This site, on a DUF2283 domain-containing protein from Pseudomonadota, mixes nonpolar side chains with acidic ones across its strands and loops. An antibody Fv has to cover the greasy surface without burying carboxylates that have no partner.

Target sequence: MKTTYYPEDDILEIHLNDKPVAREVSYGWNLNVSYAADGGIREIVILEARESGLYPIATATERQAA

Starting Fv: VH: QVQLQESGPGLVKPSETLSLTCAVSGHSSSSSRYLGWIRQPPGRGLEWIGSILRGHLSYTNPSLKSRATISVDTSKNQFSLKLNSVTAADTAVYYCARLSLKKRSLAYWGQGTLVTVSS VL: DIQLTQSPSFLSASVGDRVTIICRASQGFNYPLAWYQQKPGKAPKLLIYAEDNLNSGVPSRFSGSGSGTEFTLTISSLQPEDFATYYCQQHGILLETFGQGTKVEIK

Computed backbone of the complex, before any changes:
């Protein structure tokens, strides 16, 4: 998985694999999800990513009980 | 300021391939931008042909899907349309345009180029 | 997909008239709607973006409104330079749809 942010256009791209695109689904005006033939997500593209609060990405790992 | 200029042959024979390029100047990283081709048959309305985002994410009008190819050559800062197997119905003024993400609309248009499909 | 239908398709008006053009979307997809003006032999020019925002350099007699499935472009006092064809357009991330156009001519 590779995440690329394009600051000039405020675009966040989340690339999961290089399989051929089988279909795409848009959610609202600024979110596109592409799928491979096996039904897995291939890529997510987000416009206005910083403006929407989706960039920068913060990650956290749930602490496991000892 | 963004400037767009279409170019290509003004006359194409039936069954051949229509090829157009759009030169983008100003803030001109085509691979980071949303670009589209629109056409207008004489005396008719605007028809979206297809769009490309960042040089690889693209979508083409279903009515033209099997015939139209849109591409970007970032080394030449060129945005291209190829339309195969043309007929007289493909005679139109062809525009390239660029989305302004701030305005969420096609804020920048080329001047258009007439392509006539005729023997 | 979205279909945009403009009404009227053709309008004859006099200088000074108030003109209203309606754009109806087949579905209410919260996609931004823009209005364009096109004069003969020229490229379309952006007038209104995101329903009601006036583009830079556009006279204040132009205004836009609407939401959901119905949108309007209003010219409060028609001027000689406003005789043109007007298009509405909705824009998804990769999908663009234009209305069929409204031609405004001199009465």
């Amino acid at each position: 998985m590779k995440t690329t942010y394009y600051p000039e256009d405020d675009i966040l791209e989340i690339h999961l694999n290089d399989k051929p695109v089988a279909r795409e689904v848009s959610y609202g005006w600024n979110l596109n999800v592409s799928y491979a033939a096996d039904g897995g997500i291939r890529e997510i593209v987000i416009l206005e990513a910083r403006e929407s609060g989706l960039y920068p990405i913060a990650t956290a790992t749930e602490r496991q009980a000892a | 300021q963004v400037q767009l200029q279409e170019s290509g042959p003004g006359l194409v024979k039936p069954s051949e391939t229509l090829s157009l390029t759009c030169a983008v100047s100003g803030h001109s990283s085509s691979s980071s931008r949303y670009l589209g081709w629109i056409r207008q048959p004489p005396g008719r309305g605007l028809e979206w042909i297809g769009s490309i985002l960042r040089g690889h994410l693209s979508y083409t009008n279903p009515s033209l899907k099997s015939r139209a190819t849109i591409s970007v050559d970032t080394s030449k800062n060129q945005f291209s349309l190829k339309l195969n197997s043309v007929t007289a119905a493909d005679t139109a003024v062809y525009y390239c345009a660029r989305l302004s993400l701030k305005k969420r609309s096609l804020a920048y248009w080329g001047q258009g180029t007439l392509v006539t499909v005729s023997s | 997909d979205i279909q945009l239908t403009q009404s009227p398709s053709f309008l004859s008006a006099s200088v000074g008239d108030r003109v209203t053009i309606i754009c109806r979307a087949s579905q209410g997809f919260n996609y931004p709607l823009a209005w364009y003006q096109q004069k003969p032999g020229k490229a379309p020019k952006l007038l209104i973006y995101a329903e009601d925002n006036l583009n830079s350099g556009v006279p204040s007699r132009f205004s836009g409104s609407g939401s959901g499935t119905e949108f309007t472009l209003t010219i409060s006092s028609l001027q000689p330079e406003d005789f043109a064809t007007y298009y509405c357009q909705q824009h998804g991330i990769l999908l663009e749809t234009f209305g069929q156009g409204t031609k405004v001519e001199i009465k």

Every structure and effect described here comes from a computed assessment of the interface, not from measurement. Numbering runs sequentially along each chain, and binder residues are marked heavy or light.

## Step 1: heavy 104

The substitution is heavy Arg104 to Gly, in CDR-H3. The arginine lies against target Trp29 and forms a salt bridge with Glu48. When this is modeled, the complex is destabilized, and the starting design remains the current lead. No reliable pose emerges, but glycine can supply neither the packing nor the charge, which likely explains the loss.

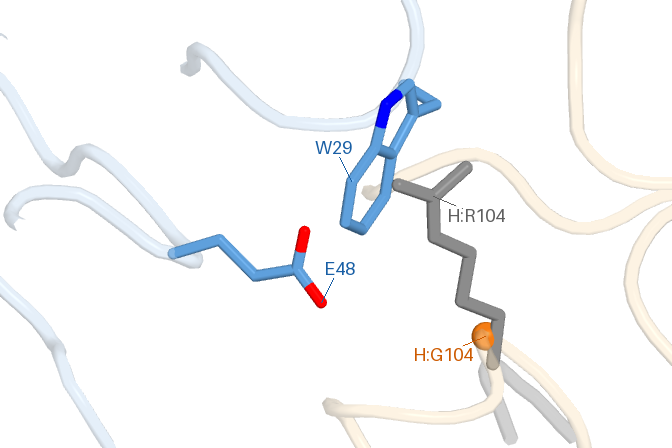
Heavy Arg104 to Gly near target Trp29 and Glu48, with the old side chain gray, the new orange and target residues blue. These views use one predicted model apiece and draw its polar contacts as dashes; a bond that most other predictions lack is treated as absent in the text.

## Step 2: heavy 33, light 91

Heavy Arg33 to Ser replaces a residue paired with target Glu8 and Asp9, and light His91 to Met replaces one that grazes Trp29. The prediction suggests no change in affinity, so neither is kept. Ser33 only brushes Asp9, and Met91 stays marginal. Heavy Arg54 loses its bridge to target Glu13, while heavy Leu53 gains Ile11. The Arg33 bridges appear dispensable in this combination.

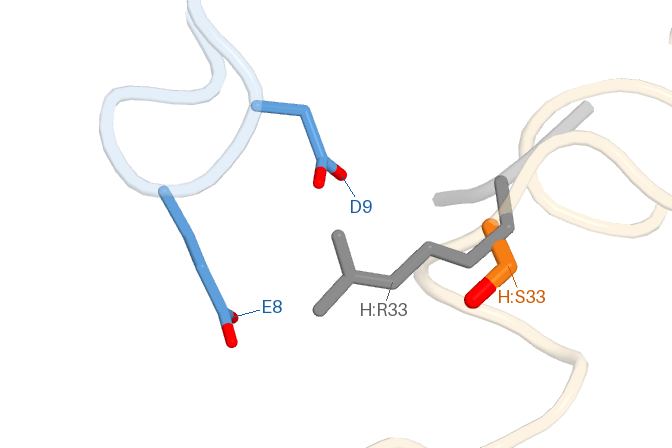
Heavy Arg33 to Ser beside target Glu8 and Asp9.

## Step 3: light 31

Light Tyr31 to Leu changes a CDR-L1 residue resting on target Gly28 and Trp29. Predicted binding is equivalent to that of the current lead, which stays. Leucine covers the same residues, suggesting that this contact needs neither a ring nor a hydroxyl.

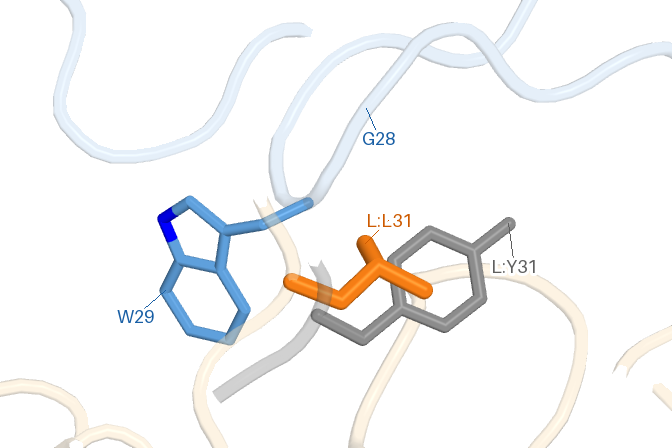
Light Tyr31 to Leu against target Gly28 and Trp29.

## Step 4: heavy 58 and 101, light 93

This step combines heavy Ser58 to Gly, heavy Leu101 to Asp and light Ile93 to Pro. Ser58 skims target Glu24, and Leu101 contacts Asp9, Ile11 and Leu47. Ile93 covers target Leu31, Asn32, Val45 and Leu47 and makes a backbone hydrogen bond with Trp29.

The variant is predicted to associate less readily and is dropped. Its pose is uncertain. Aspartate would put negative charge on a greasy patch beside target Asp9, and proline lacks a backbone NH, but their effects cannot be separated.

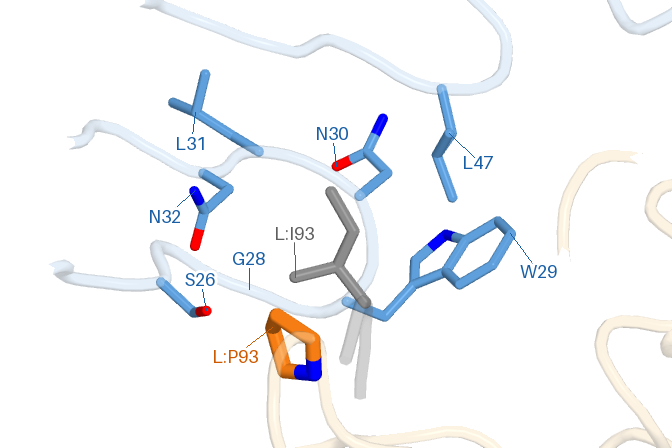
Light Ile93 to Pro, laid onto the earlier design's pose, near target Trp29, Leu31, Asn32 and Leu47.

## Step 5: heavy 29, 33 and 104

The substitutions are heavy Ser29 to Thr, Arg33 to Leu and Arg104 to Tyr. The serine just reaches target Glu8, Arg33 pairs with Glu8 and Asp9, and Arg104 engages Trp29 and Glu48. The binder is expected to hold more loosely, so the current lead stands. No dependable pose results. Removing two positive charges that face acidic loops is a plausible cause.

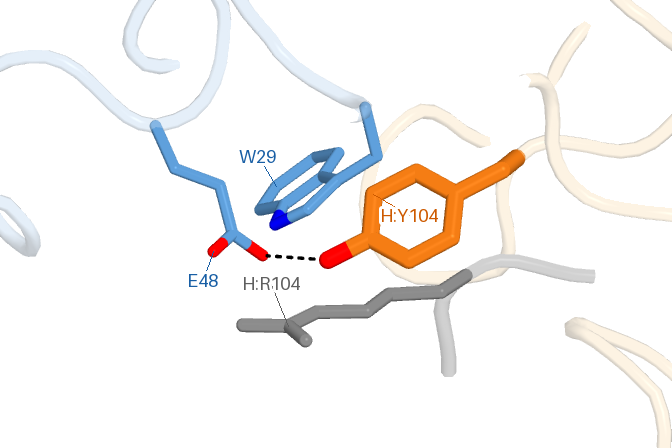
Heavy Arg104 to Tyr near target Trp29 and Glu48.

## Step 6: heavy 104, light 93

Heavy Arg104 to Trp replaces the partner of target Trp29 and Glu48, while light Ile93 to Val shortens the side chain over Val45 and Leu47. The modeled complex is less stable, and both are discarded. The binder cannot be placed with confidence. Tryptophan offers bulk without charge and valine less nonpolar surface, so either could be responsible.

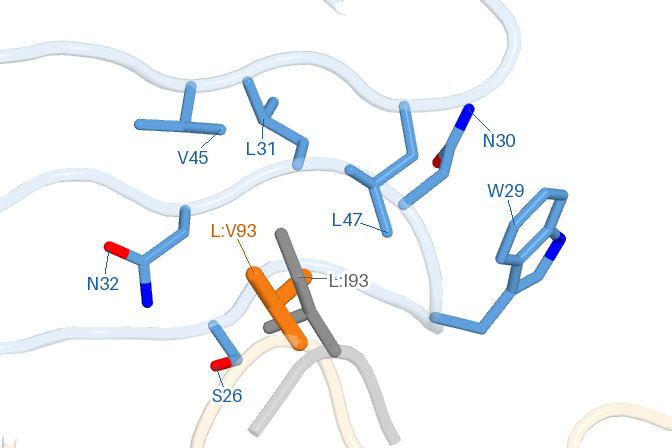
Light Ile93 to Val near target Trp29, Val45 and Leu47.

## Step 7: heavy 32, light 93

Heavy Ser32 to Gly alters a residue with no consistent target contact, and light Ile93 to Phe enlarges the one over target Leu31, Val45 and Leu47. Computed affinity looks unchanged, and the current lead is retained. Gly32 grazes target Asp9 and Ile11. Phe93 extends its packing to Trp29 and Asn30 but lacks the backbone hydrogen bond. Heavy Tyr59 gains a hydrogen bond to target Glu24, and heavy Arg98 a bridge to Asp9.

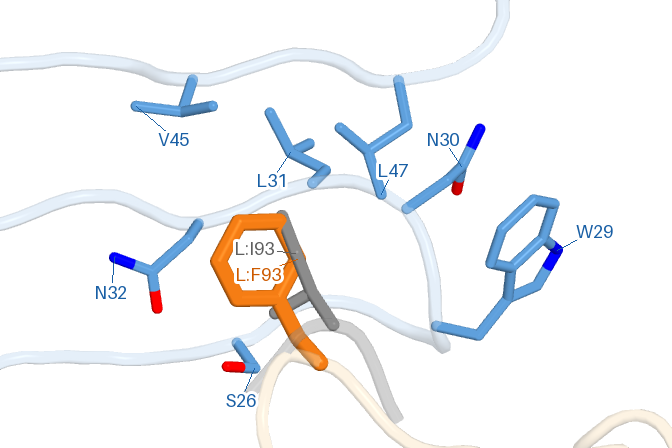
Light Ile93 to Phe among target Trp29, Asn30, Val45 and Leu47.

## Step 8: light 93

Light Ile93 to Phe now comes alone, replacing the same nonpolar contacts in CDR-L3. Its predicted binding matches the current lead, and it is not adopted here. The ring again spreads onto target Trp29 and Asn30, and heavy Tyr59 hydrogen-bonds to Glu24 and Asn32. These gains may simply offset the missing backbone bond to Trp29.

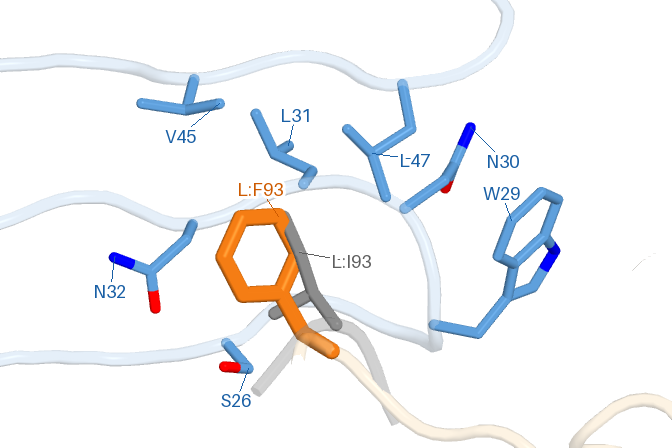
Light Ile93 to Phe with target Trp29, Leu31, Asn32 and Val45.

## Step 9: heavy 54 and 104

Heavy Arg54 to His is paired with heavy Arg104 to Ile. Arg54 lies across target Tyr6 and Ile11 and bridges to Glu13, while Arg104 meets Trp29 and Glu48. Association is predicted to be poorer, so neither stays. There is no trustworthy pose. Every variant with an uncharged heavy 104 has fared worse, pointing to the Glu48 bridge, although His54 may contribute.

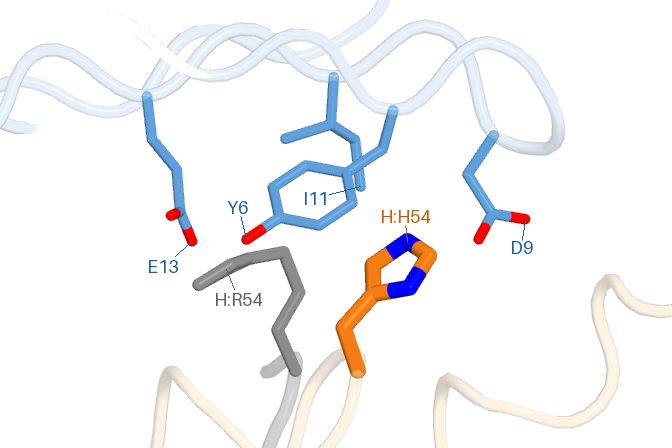
Heavy Arg54 to His near target Tyr6, Ile11 and Glu13.

## Step 10: light 91 and 93

Light His91 to Gln joins light Ile93 to Phe. The histidine scarcely meets target Trp29, while the isoleucine bonds to its backbone and covers the neighboring strands. The binder is predicted to hold more tightly and becomes the current lead.

Phe93 now has both the broader packing and the backbone bond. Heavy Tyr59 again engages target Glu24 and Asn32, while heavy Arg33 releases Glu8. Since Phe93 alone is neutral, Gln91 makes the difference in this setting. It hardly contacts Trp29, so it may act by shaping CDR-L3.

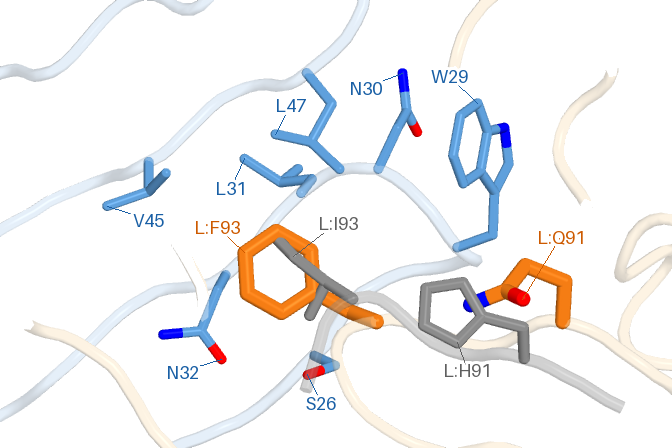
Light Ile93 to Phe and His91 to Gln near target Trp29, Asn30 and Leu47.

## Step 11: heavy 101

Heavy Leu101 to Ile changes a CDR-H3 residue now touching target Asp9, Trp29 and Leu47. In the model the complex is stabilized, and this variant takes over as the current lead. Isoleucine keeps Asp9 and Leu47 and trades Trp29 for Ile11 and Glu48. Heavy Arg54 and His56 also settle against target Glu13 and Glu43, respectively. With size unchanged, the branching nearer the backbone probably fits better.

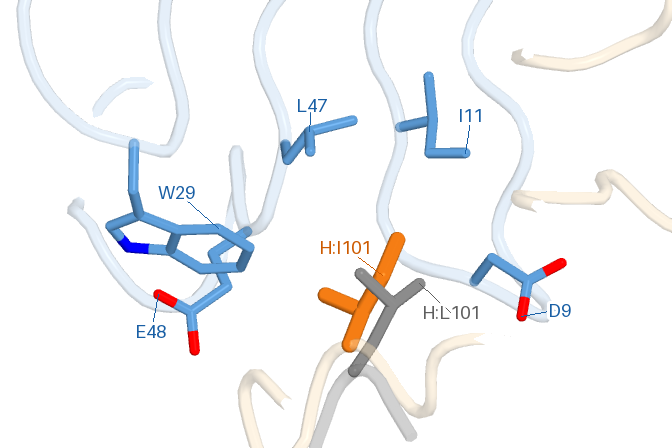
Heavy Leu101 to Ile among target Asp9, Ile11, Trp29, Leu47 and Glu48.

## Step 12: heavy 33 and 57, light 92

The substitutions are heavy Arg33 to Gly, heavy Leu57 to Tyr and light Gly92 to Leu. Arg33 now only grazes target Asp9, Leu57 rests on Val45, and Gly92 skims Trp29. The prediction flags a possible affinity loss, and the set is dropped.

Gly33 makes a backbone hydrogen bond to target Asp9, Tyr57 bonds to Glu13 and Glu43, and Leu92 makes only glancing contacts. However, heavy His56 loses target Glu43 and heavy Tyr34 loses Leu47. The new bonds may not repay those losses, though no single substitution can be blamed.

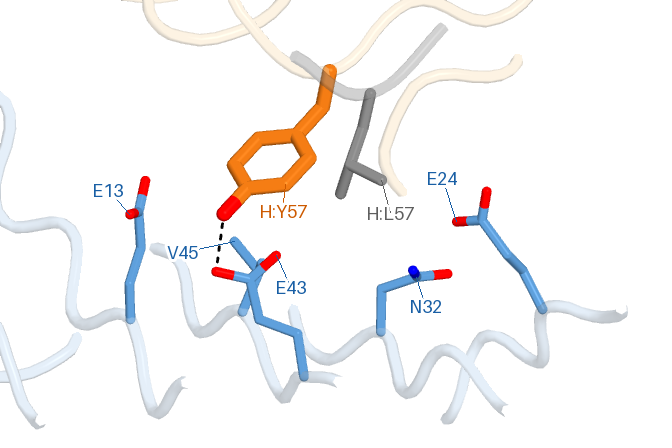
Heavy Leu57 to Tyr near target Glu13, Glu43 and Val45.

## Step 13: heavy 57, light 31

Heavy Leu57 to Tyr, over target Val45, is combined with light Tyr31 to Leu, over Gly28 and Trp29. Predicted binding is level with the current lead, which remains. Light Leu31 preserves its contacts. Tyr57 keeps Val45 and hydrogen-bonds to Glu43 while heavy His56 loses that residue, apparently an even exchange.

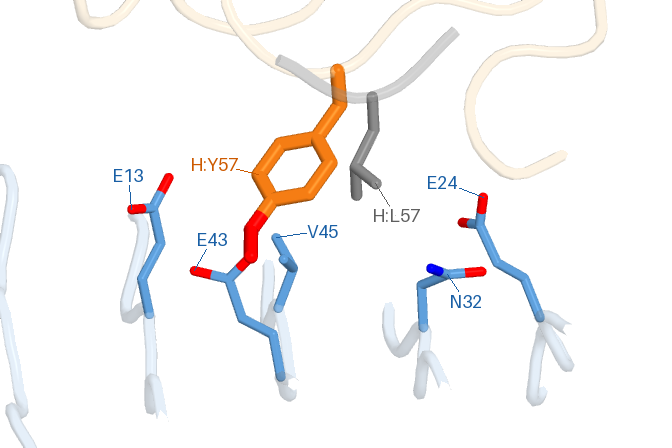
Heavy Leu57 to Tyr beside target Glu43 and Val45.

## Step 14: heavy 32 and 99

Heavy Ser32 to Gly comes with heavy Leu99 to Tyr. The serine's backbone now hydrogen-bonds to target Asp9, and the leucine brushes Trp29. The variant is expected to associate less readily and is set aside. Gly32 has no lasting contact, Tyr99 gains nothing, and the packing on target Glu13 and Glu43 from heavy Arg54 and His56 disappears. Gly32 is tolerated in step 7, so the cause remains unclear.

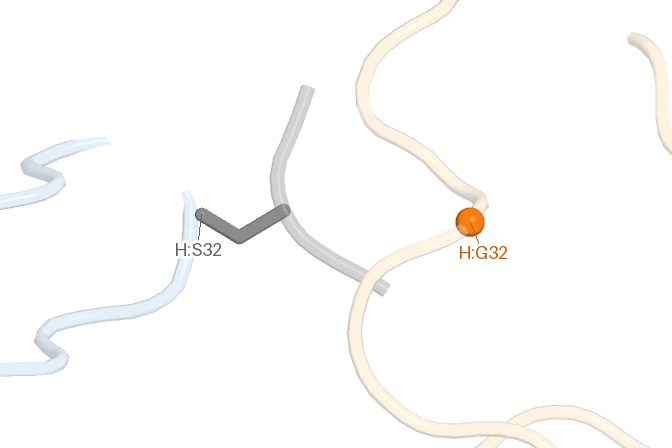
Heavy Ser32 to Gly, with the old binder laid onto the new pose and no target residue close enough to draw.

## Step 15: heavy 28 and 98

Heavy Ser28 to Thr alters a faint contact with target Glu8, and heavy Arg98 to Val replaces a salt-bridge partner of Asp9. The modeled hold is about as tight as before, and neither is kept. Neither new residue steadily meets the target, while heavy Arg33 gains Tyr6 and some packing elsewhere is lost. The Arg98 bridge seems nonessential.

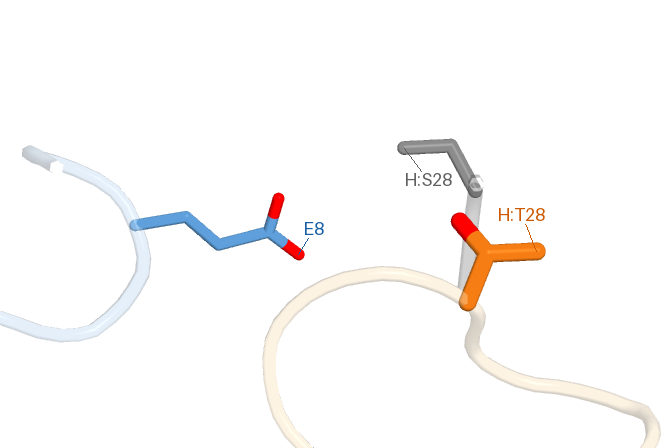
Heavy Ser28 to Thr near target Glu8.

## Step 16: heavy 56, light 31

Heavy His56 to Arg is combined with light Tyr31 to Leu. The histidine packs against and hydrogen-bonds to target Glu43, and the tyrosine covers Gly28 and Trp29. Modeling gives a more stable complex, which becomes the current lead.

Arg56 bridges to target Glu13 and Glu43, despite the like charge of Arg42 nearby. Light Leu31 keeps the same contacts and is neutral in step 3, so the added charge is the likelier cause, though it is not tested alone.

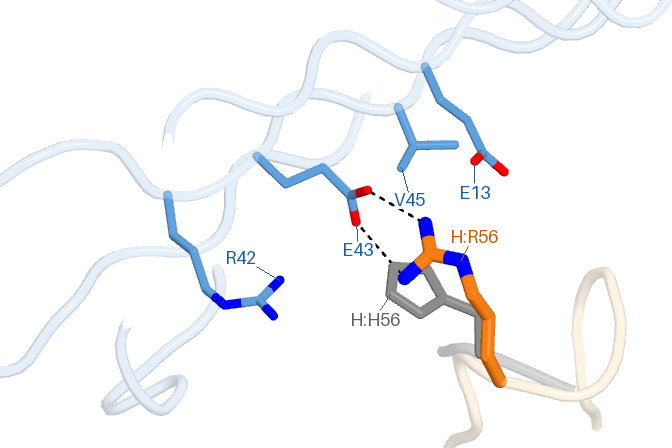
Heavy His56 to Arg among target Glu13, Arg42 and Glu43.

## Step 17: heavy 54, 57 and 104

The substitutions are heavy Arg54 to Leu, Leu57 to Tyr and Arg104 to Lys. Arg54 engages target Tyr6, Ile11 and Glu13. Leu57 now only skims Glu24, Asn32 and Val45, and Arg104 holds Trp29 and Glu48. The prediction flags a possible affinity gain, and all three enter the current lead.

Leu54 retains target Tyr6 and Ile11. Tyr57 covers Val45 and hydrogen-bonds to Glu13 and Glu43, while heavy Arg56 releases Glu43. Lys104 preserves the Trp29 contact and Glu48 bridge. With Arg56 serving Glu13, position 54 may no longer need a charge, but credit belongs to the set.

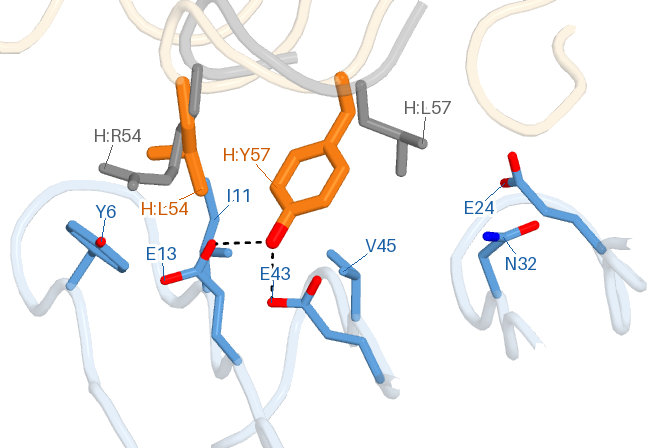
Heavy Arg54 to Leu and Leu57 to Tyr with target Tyr6, Ile11, Glu13, Glu43 and Val45.

## Step 18: heavy 32, light 92

Heavy Ser32 to Arg changes a residue currently without steady contact, and light Gly92 to Leu one that brushes target Trp29. Predicted binding is worse than for the current lead, so both are dropped. Arg32 reaches target Tyr6, and Leu92 meets Ser26 and Gly28. Despite some gains elsewhere, heavy Tyr34 and Leu53 leave target Leu47, and heavy Arg98 leaves Asp9. The added bulk may shift the binder, as step 12 also hints for Leu92.

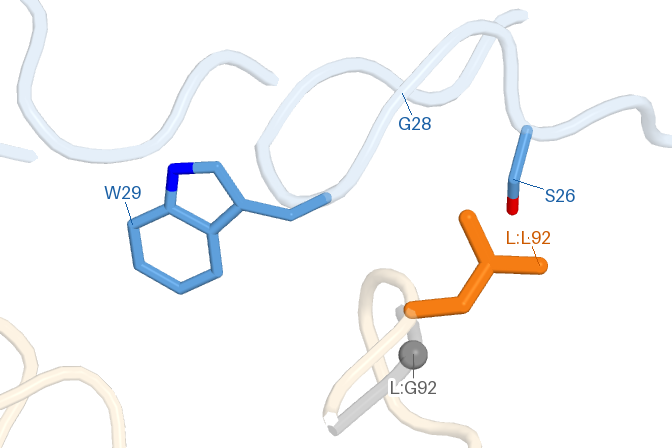
Light Gly92 to Leu near target Ser26, Gly28 and Trp29.

## What the target wants

The best design is that of step 17, which also carries the substitutions from steps 10, 11 and 16. It is predicted to bind far better than the start, with a moderately confident interface.

Final Fv: VH: QVQLQESGPGLVKPSETLSLTCAVSGHSSSSSRYLGWIRQPPGRGLEWIGSILLGRYSYTNPSLKSRATISVDTSKNQFSLKLNSVTAADTAVYYCARLSIKKKSLAYWGQGTLVTVSS VL: DIQLTQSPSFLSASVGDRVTIICRASQGFNLPLAWYQQKPGKAPKLLIYAEDNLNSGVPSRFSGSGSGTEFTLTISSLQPEDFATYYCQQQGFLLETFGQGTKVEIK

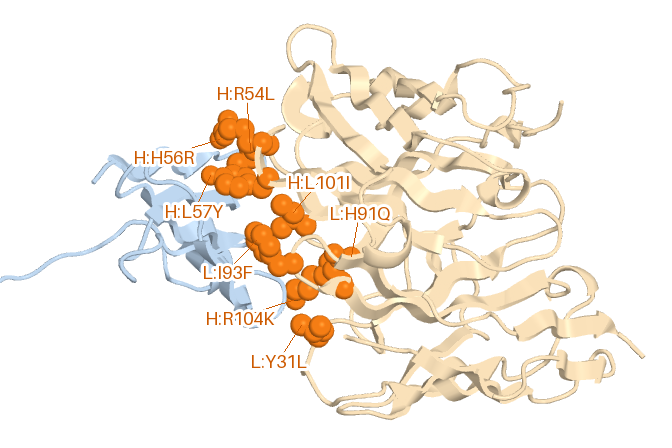
The final complex, with the target pale blue, the binder pale orange and side chains that differ from the start as orange spheres.

The predictions favor nonpolar cover for target Ile11, Trp29, Val45 and Leu47, centered on heavy Ile101 and light Phe93, the latter accompanied by light Gln91. Heavy Leu54 and light Leu31 extend that cover.

Around it, they favor a positive side chain at heavy 104, arginine or lysine, for target Glu48. Heavy Arg56 with Tyr57 serves target Glu13 and Glu43, and heavy Tyr59 hydrogen-bonds to Glu24. Bridges to target Glu8 and Asp9 appear more negotiable.

The clearest thing to avoid is an uncharged heavy 104. Aspartate at heavy 101, tyrosine at heavy 99, arginine at heavy 32, leucine at light 92, and proline or valine at light 93 are also suspect, though each appears only in combinations.